Researcher: The site on this target is a mixed one. Tyrosine rings sit beside acidic and basic side chains, and the loops around them expose backbone groups that want hydrogen-bond partners. A binder has to cover the rings without stranding the charges. What are we working with?

Modeller: The target is Ribonuclease N from Actinomycetes, and the binder is a small helical protein. Structures and outcomes alike are computed: a structure prediction model judges each change in binding, and no laboratory has measured any of it.

Researcher: Here are the starting sequences.

Target: MAAALLAALTATTAACADPAGAAPARGHAGTGVACSTASTPPPGIPVLTVAQLPSQALTTLRLIAAGGPYPYAQDDSVYGNYSRALPRERYGYYHEFTVLTPGSGTRGARRVITGSDGEDYYTADHYSSFDWIACTG

Starting binder: SQRAVLRNLADLLKEMGVDVDVEKYLPASSAAARRRILRRLHRLLSRKVKNPADRDRVHDAAKDAFGPDWEALEGPEAQ

Co-folded model of the target and the binder:
């Protein structure tokens, strides 16, 4: 419950009682922006532009930007980052979304990972490596 | 398919040298029993899958096989 109700935009931080990684943690969900809104990629993570993504990843990014709904029950679940391939953050900082692999009998190896500060990452190899998704190409 | 997701998990574990029969963790008489069984499986896999990169893949495959009850078992040590 935000005491800032009396101070205008209390909805922006009304999540004090919510677990870290609630809806605002995706950074740009529902904003119509389909790429990283964070200022710079982390060191050591290559940059990929939206134009270089497969069409299925663009579909996923559009759903994230719209705030859902998502086609898989596993979408918008917390990504564990056990490997620390992405920078270490608190639990709930990273969420993952399926990128369709046509013809697969499973969800395949492709994912978009969102970070709470507006990052979007793409993996085509089941979390072995990531690219930071830039808006421009 | 559900059969394909179970096989995917089993295949990953075999590749990692982890001898765990995941199919015995499927049946449950109630939601509470299912969560208890999955907690036991989660602890077992946490002990047996040592390589952190392998853990990322196993936990993803387990989400396919067991759904959101699996995600609920991940804790602050992820991330």
């Amino acid at each position: 419950m935000a005491a800032a109700l009396l101070a205008a935009l209390t909805a922006t931080t009304a999540a004090c009682a919510d677990p870290a990684g609630a809806a605002p943690a995706r950074g740009h969900a529902g904003t119509g922006v389909a790429c990283s809104t964070a200022s710079t990629p982390p060191p050591g993570i290559p940059v990929l532009t939206v134009a270089q993504l497969p069409s299925q990843a663009l579909t996923t990014l559009r759903l994230i930007a719209a705030g859902g709904p998502y086609p898989y029950a596993q979408d918008d679940s917390v990504y564990g980052n056990y490997s620390r391939a992405l920078p270490r953050e608190r639990y709930g900082y990273y969420h993952e979304f399926t990128v369709l692999t046509p013809g697969s009998g499973t969800r395949g190896a492709r994912r978009v990972i969102t970070g709470s500060d507006g990052e979007d990452y793409y993996t085509a190899d089941h979390y072995s490596s990531f690219d930071w998704i830039a808006c421009t190409g | 398919s559900q059969r394909a997701v179970l096989r995917n998990l089993a295949d990953l574990l075999k590749e990692m040298g982890v001898d765990v029969d995941v199919e015995k963790y499927l049946p449950a008489s109630s939601a509470a029993a299912r969560r208890r069984i999955l907690r036991r499986l989660h602890r077992l896999l946490s002990r047996k899958v040592k390589n952190p990169a392998d853990r990322d893949r196993v936990h993803d495959a387990a989400k396919d096989a067991f759904g959101p009850d699996w995600e609920a078992l991940e804790g602050p040590e992820a991330q």

Modeller: Binder helix 3 does most of the work at the start. Its D56 and D60 reach target residues Y79, S83, R107 and R111, while K63 pairs with target E96. Each candidate changes the working design, which moves on only when a candidate is predicted to be better.

Researcher: The first candidate is K63R/D64G/A78W, with two mutations late in helix 3 and one in the loop near the end of the chain. Is complex formation with the target favoured or disfavoured?

Modeller: Strongly disfavoured, by prediction, so the working design stays as it is. K63 hydrogen-bonds to target S77 and the backbone of V78 and forms a salt bridge with E96. D64 bonds to Q74 and pairs with R107, and A78 touches Y82 and Y91. The model finds no placement it trusts for the variant, so there are no new contacts to compare. Glycine has no side chain to replace D64's charge, which may contribute, but the three mutations can't be separated.

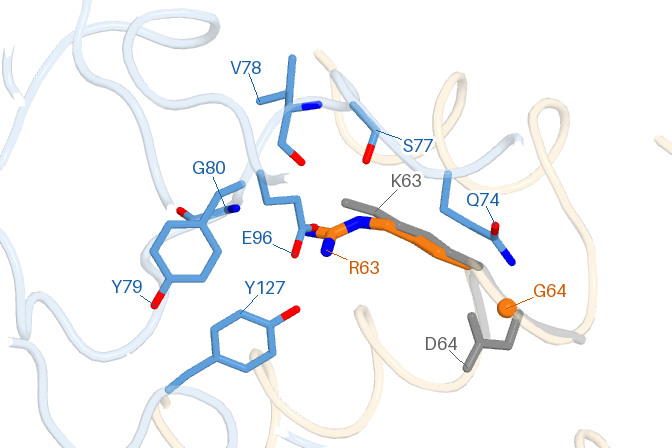
Close-up of K63R and D64G near target residues S77, V78 and E96, with the old side chains gray, the new ones orange and the target's residues blue. In every panel, a dashed line is a polar contact in that particular model; only those that persist from model to model count as bonds in the text.

Researcher: Next is R55I/D56F, neighbours in helix 3. If we introduce both, should we expect the binder to improve?

Modeller: No, a steep decline is predicted, and neither mutation is kept. R55 lies against target Y82. D56 hydrogen-bonds to Y79, S83 and the backbone of Y82 and S83, and also touches N81 and Y127. Again the model reaches no confident placement. Phenylalanine can't make the hydrogen bonds of an aspartate side chain, a likely part of the problem, though R55I changes at the same time.

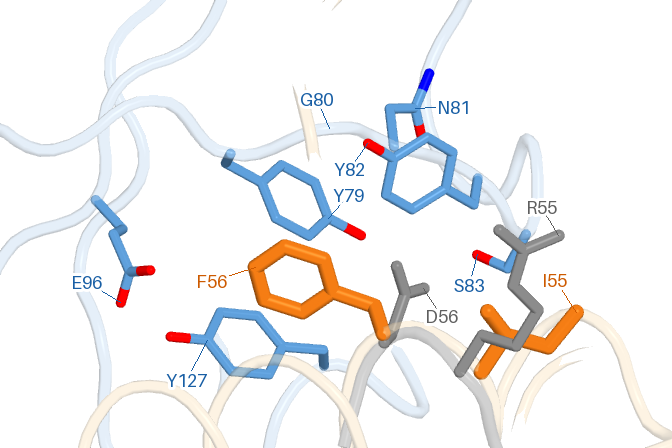
Close-up of R55I and D56F near target residues Y79, Y82, S83 and Y127.

Researcher: Now R55L alone. Does it sacrifice predicted binding strength?

Modeller: No, the predicted strength improves, and L55 joins the working design. Arginine and leucine both rest on target Y82, so the contact survives with a different character. My inference is that a nonpolar side chain suits the tyrosine ring better here than a charged one with no acidic partner.

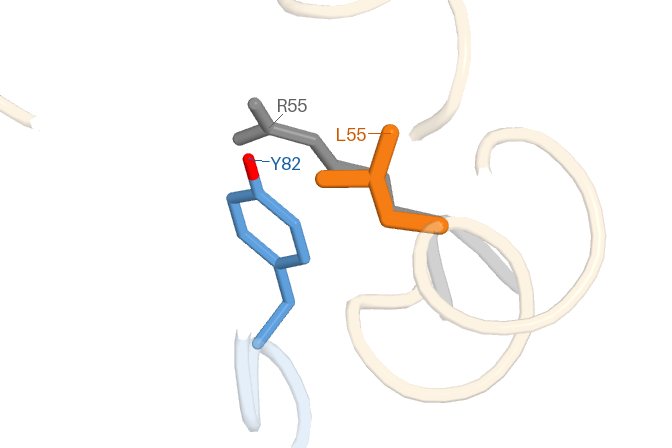
Close-up of R55L beside target residue Y82.

Researcher: P52G sits one turn earlier, near the start of helix 3. What does it do to the predicted affinity for the target?

Modeller: It raises it, and G52 is carried forward. The contacts don't say why: proline and glycine alike have only marginal contact with target Y82 and S83. Glycine is smaller and its backbone more flexible, which might let this end of the helix settle differently, but that is a guess.

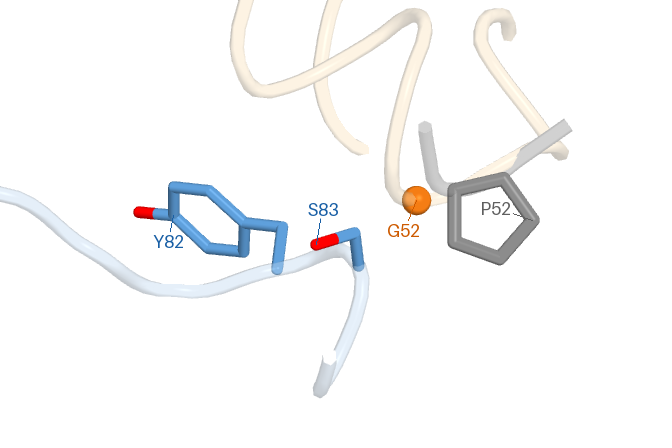
Close-up of P52G near target residues Y82 and S83.

Researcher: Take D56Y by itself. What would you expect it to do to the strength of binding, if anything?

Modeller: Probably weaken it, and by a lot; the working design keeps D56. That aspartate still bonds to target Y79, S83 and the backbone of Y82 and S83, and touches Y127. With tyrosine there, the model has no placement it trusts. This is a single mutation, so the predicted loss belongs to position 56. Tyrosine is much larger and lacks the negative charge, and either could be the cause.

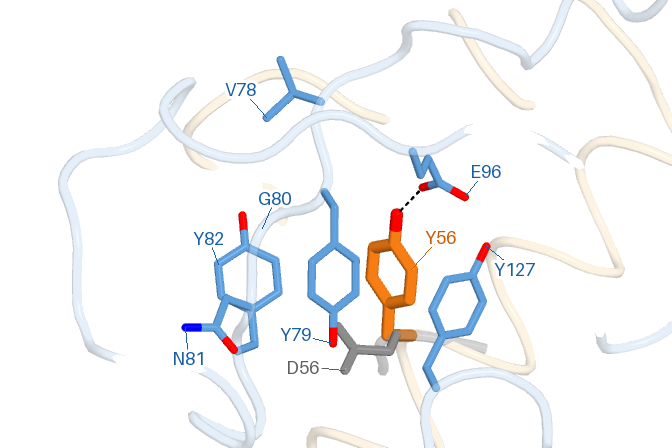
Close-up of D56Y near target residues Y79, Y82 and Y127.

Researcher: The next candidate is A53Q/E71K, one mutation in helix 3 and one in helix 4. Is complex formation favoured or disfavoured?

Modeller: Favoured, according to the model, and both mutations are carried forward. A53 makes only slight contact with target S83, whereas Q53 rests firmly against it. E71 touches S77; K71 keeps that contact and adds hydrogen bonds to the backbone of A73 and D75. Binder E74 also gains contact with V78. Lysine's positive charge plausibly suits a stretch containing D75 and D76, but the pair was changed together, so the credit is shared.

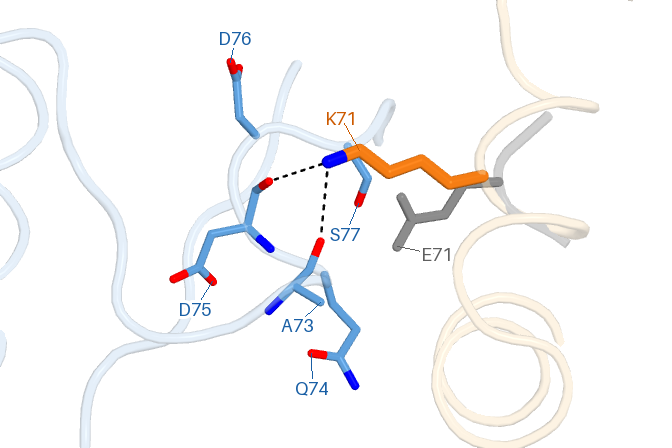
Close-up of E71K near target residues A73, D75 and S77.

Researcher: Would Q53R then be expected to improve the binder further?

Modeller: No, expect a decline, so Q53 stays. R53 still touches target S83 and reaches S128 as well, yet neighbouring binder residue R57 loses its hydrogen bond to the backbone of H126. The longer, charged side chain may disturb R57, making the extra contact a poor exchange.

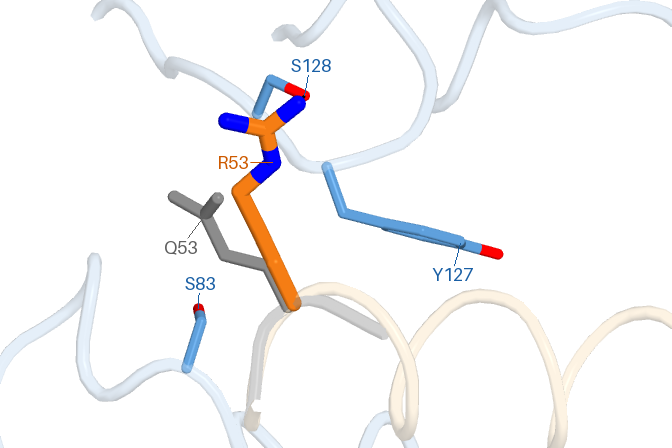
Close-up of Q53R near target residues S83 and S128.

Researcher: Consider G52P/K71P/E74L, which puts proline back at 52 and changes two helix 4 positions. Does it sacrifice binding strength in the predictions?

Modeller: Yes, strength is sacrificed, and none of the three is adopted. In the working design, the backbone of G52 hydrogen-bonds with that of target S83, a bond missing with P52. P71 loses K71's bonds to the backbone of A73 and D75, and L74 loses E74's contact with V78. R57 also drops its bond to the backbone of H126. Proline's side chain has no hydrogen-bonding group, which fits the loss at 71, but the overall decline can't be assigned to one mutation.

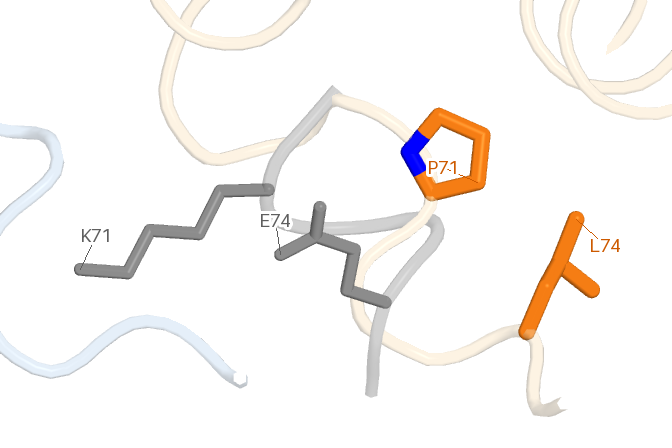
Close-up of K71P and E74L, with the old binder laid onto the new pose and no target residue close enough to be drawn.

Researcher: Tell me what L55R, which restores the starting residue, does to predicted affinity.

Modeller: It lowers it sharply, and L55 is retained. R55 still lies against target Y82, but the surroundings suffer: R57 loses its hydrogen bonds to S128 and the backbone of H126, and E74 loses contact with V78. This agrees with the earlier result for R55L. Touching the ring isn't enough; an uncharged, nonpolar side chain seems to suit it better.

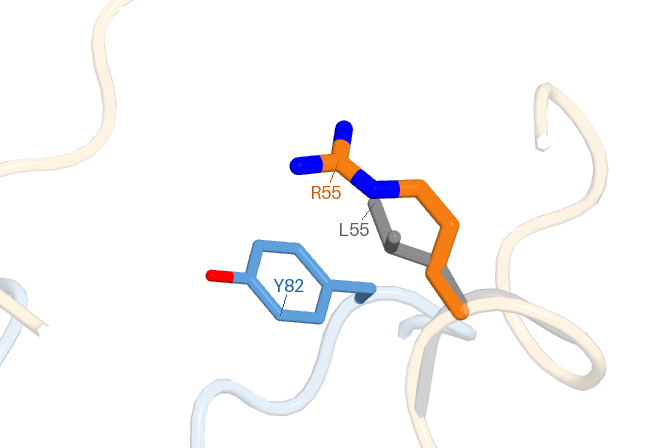
Close-up of L55R beside target residue Y82.

Researcher: A10Q/H59V pairs a helix 1 position with one in helix 3. What would you expect it to do to the strength of binding?

Modeller: Probably strengthen it, so both mutations enter the working design. Position 10 has no steady target contact before or after. H59 rests on target Y82, while the smaller V59 only grazes it. Meanwhile binder H42, in helix 2, gains a hydrogen bond to Y82. Perhaps the smaller valine leaves room for that, but A10Q came along too, so the cause isn't isolated.

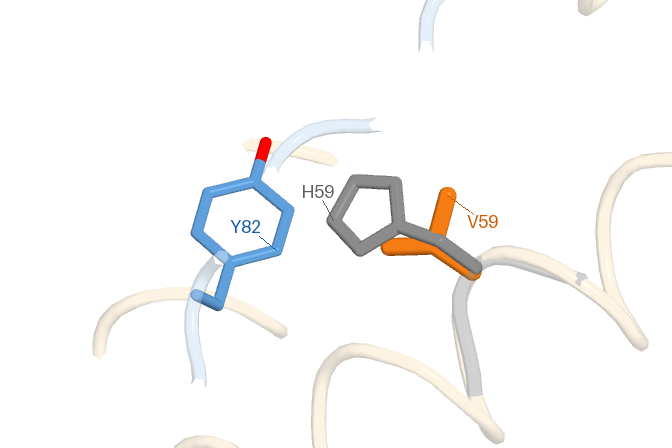
Close-up of H59V near target residue Y82.

Researcher: What about G52Q/D56N/K63Y, all in helix 3? Is complex formation favoured or disfavoured?

Modeller: Strongly disfavoured in the model, and the working design is unchanged. G52 lies near target Y82 and S83, D56 holds its bonds around Y79 and S83, and K63 bonds to S77 and the backbone of V78 and pairs with E96. No confident placement emerges for the variant. N56 and Y63 both remove a charge, and tyrosine can't replace K63's salt bridge. That may explain much of it, though the three effects are tangled.

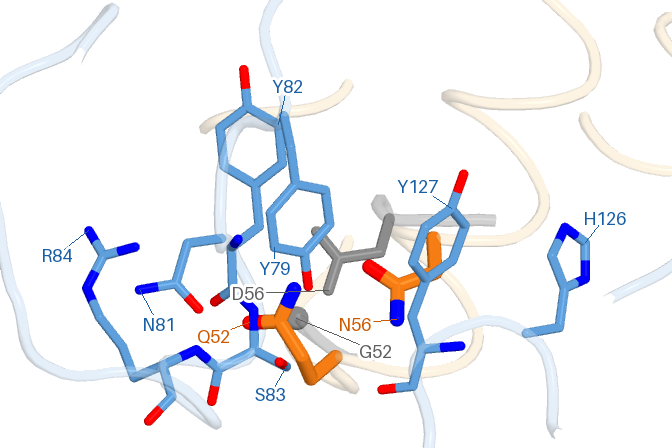
Close-up of G52Q and D56N near target residues Y79, Y82, S83 and Y127.

Researcher: If we introduce Q2E/H42F, in helices 1 and 2, should we expect improvement?

Modeller: No, a large decline is predicted, and H42 and Q2 both stay. Position 2 has no steady target contact in either version. H42 gives up its hydrogen bond to target Y82, because phenylalanine's side chain can't form one, and F42 finds no steady contact instead. R57 also loses its contacts with H126 and its bond to the backbone of D125. The loss at 42 is a plausible cause, but Q2E isn't excluded.

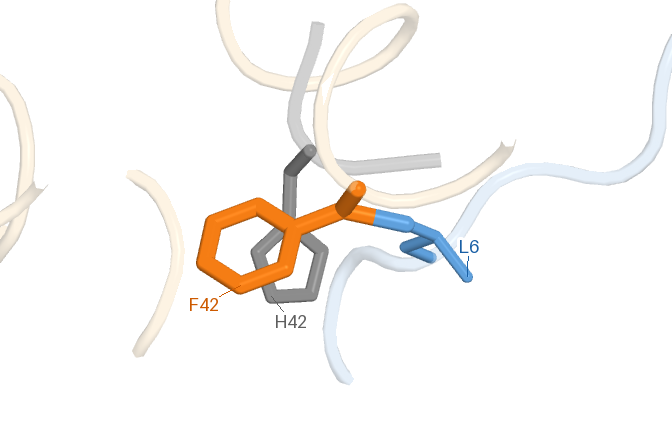
Close-up of H42F, with the old binder laid onto the new pose and target residue L6 drawn.

Researcher: A33E/S46R/L73A covers two helix 2 positions and one in helix 4. Does it sacrifice predicted strength?

Modeller: No, strength improves, and all three are carried forward. None of the original residues has a steady target contact. Afterwards R46 lies against target Y82, H42 adds contact with Y91, and binder P68 touches the target's own A73. E33 and the binder's A73 still touch nothing steadily. The longer arginine can reach a ring that serine didn't, which is a reasonable partial explanation, but the mutations weren't tested apart.

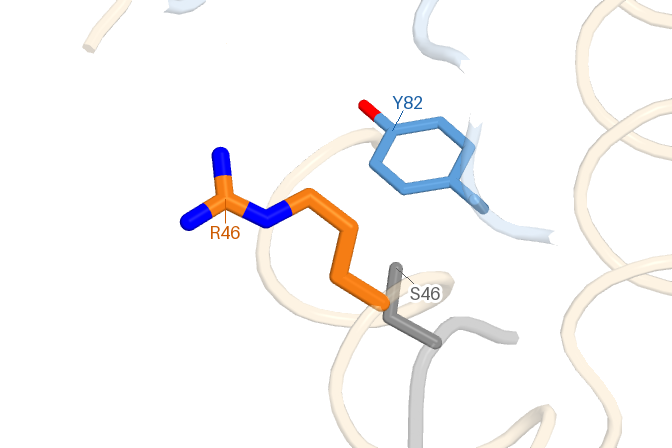
Close-up of S46R near target residue Y82.

Researcher: Tell me what D56E/Q79R does to affinity.

Modeller: It leaves predicted affinity about unchanged, so the working design keeps D56 and Q79. E56 reproduces D56's listed contacts: hydrogen bonds to target Y79, S83 and the backbone of Y82 and S83, plus contact with Y127. R79, in the end loop, only brushes R90 and H95. Elsewhere, Q53 gains a bond to S83 while R57 loses its bond to S128. Glutamate keeps the negative charge, which probably explains why position 56 tolerates it.

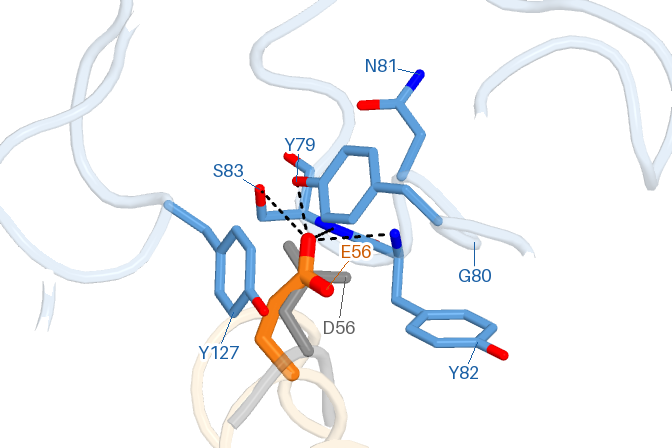
Close-up of D56E near target residues Y79, Y82, S83 and Y127.

Researcher: And L55M/D60I, both in helix 3? What would you expect of binding strength?

Modeller: Probably a severe weakening, so neither is adopted. M55 still rests on target Y82. D60, however, has salt bridges with R107 and R111 and hydrogen bonds to H126 and Y127; I60 keeps only contact with Y127. D64 picks up a salt bridge with R111, but H42 and R46 lose their contacts with Y82. An uncharged isoleucine can't answer two arginines, the likeliest reason, though L55M may add to the damage.

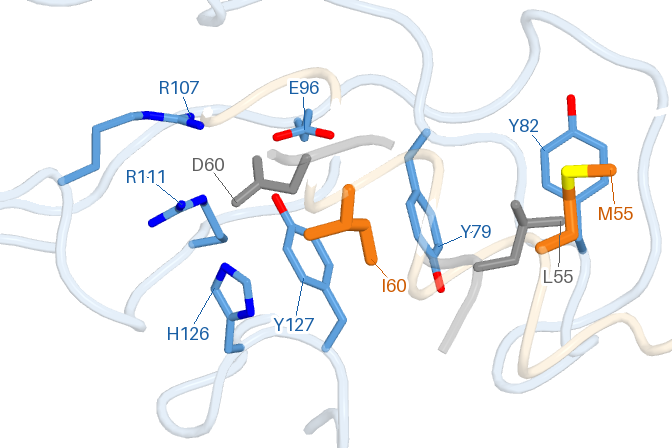
Close-up of L55M and D60I near target residues Y82, R107, R111 and H126.

Researcher: Then K71E alone, returning helix 4 to its starting residue. Is complex formation favoured or disfavoured?

Modeller: Disfavoured, by prediction, and K71 stays. E71 still touches target S77 but loses the hydrogen bonds to the backbone of A73 and D75. Contacts from H42 to Y91 and from P68 to the target's A73 go as well. A negative side chain near D75 and D76 is probably unwelcome.

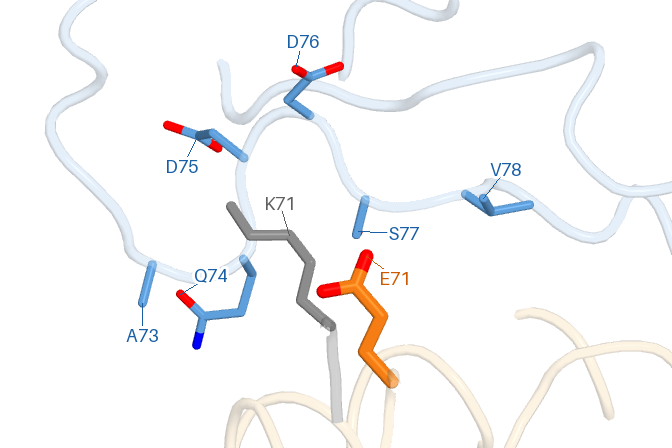
Close-up of K71E near target residues A73, D75 and S77.

Researcher: Which design does that leave as the overall best?

Modeller: The one carrying A10Q, A33E, S46R, P52G, A53Q, R55L, H59V, E71K and L73A. It is predicted to bind far better than the start, with a confident computed interface.

Final binder: SQRAVLRNLQDLLKEMGVDVDVEKYLPASSAAERRRILRRLHRLLRRKVKNGQDLDRVVDAAKDAFGPDWKAAEGPEAQ

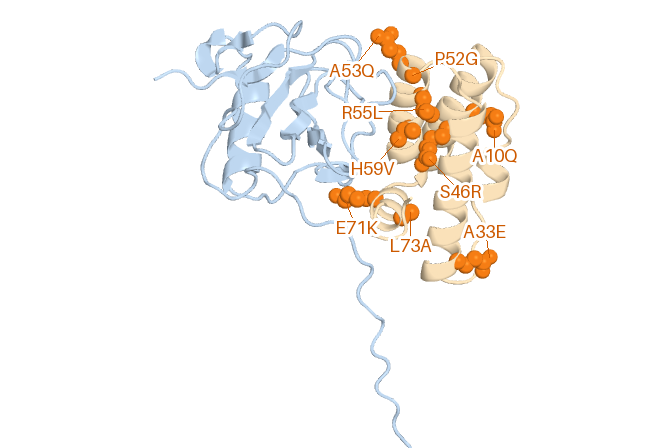
The whole final complex, with the target pale blue, the binder pale orange and the side chains that differ from the start shown as orange spheres.

Researcher: So what does this target want from a binder?

Modeller: The predictions favour an acid at 56, facing target Y79 and S83: glutamate is tolerated, tyrosine alone fails badly, and phenylalanine and asparagine fail in combinations. They favour leucine over arginine at 55, against Y82, a preference seen in both directions. Isoleucine and methionine there remain unresolved, since each came with a change to a key aspartate.

At 71, lysine suits the backbone around the target's A73 and D75, and glutamate alone is worse. At 53, glutamine is favoured over arginine. Glycine beats proline at 52, for reasons the contacts leave open.

Other advice is more tentative because mutations came together. Keep D60 for R107 and R111, K63 for E96, and D64 for Q74 and R107. Histidine at 42 and arginine at 46 look useful around Y82, and valine at 59 is compatible with them. What to avoid is trading a charged or hydrogen-bonding side chain for a greasy or bulky one where the target offers a polar partner, or placing a charge on Y82 from position 55.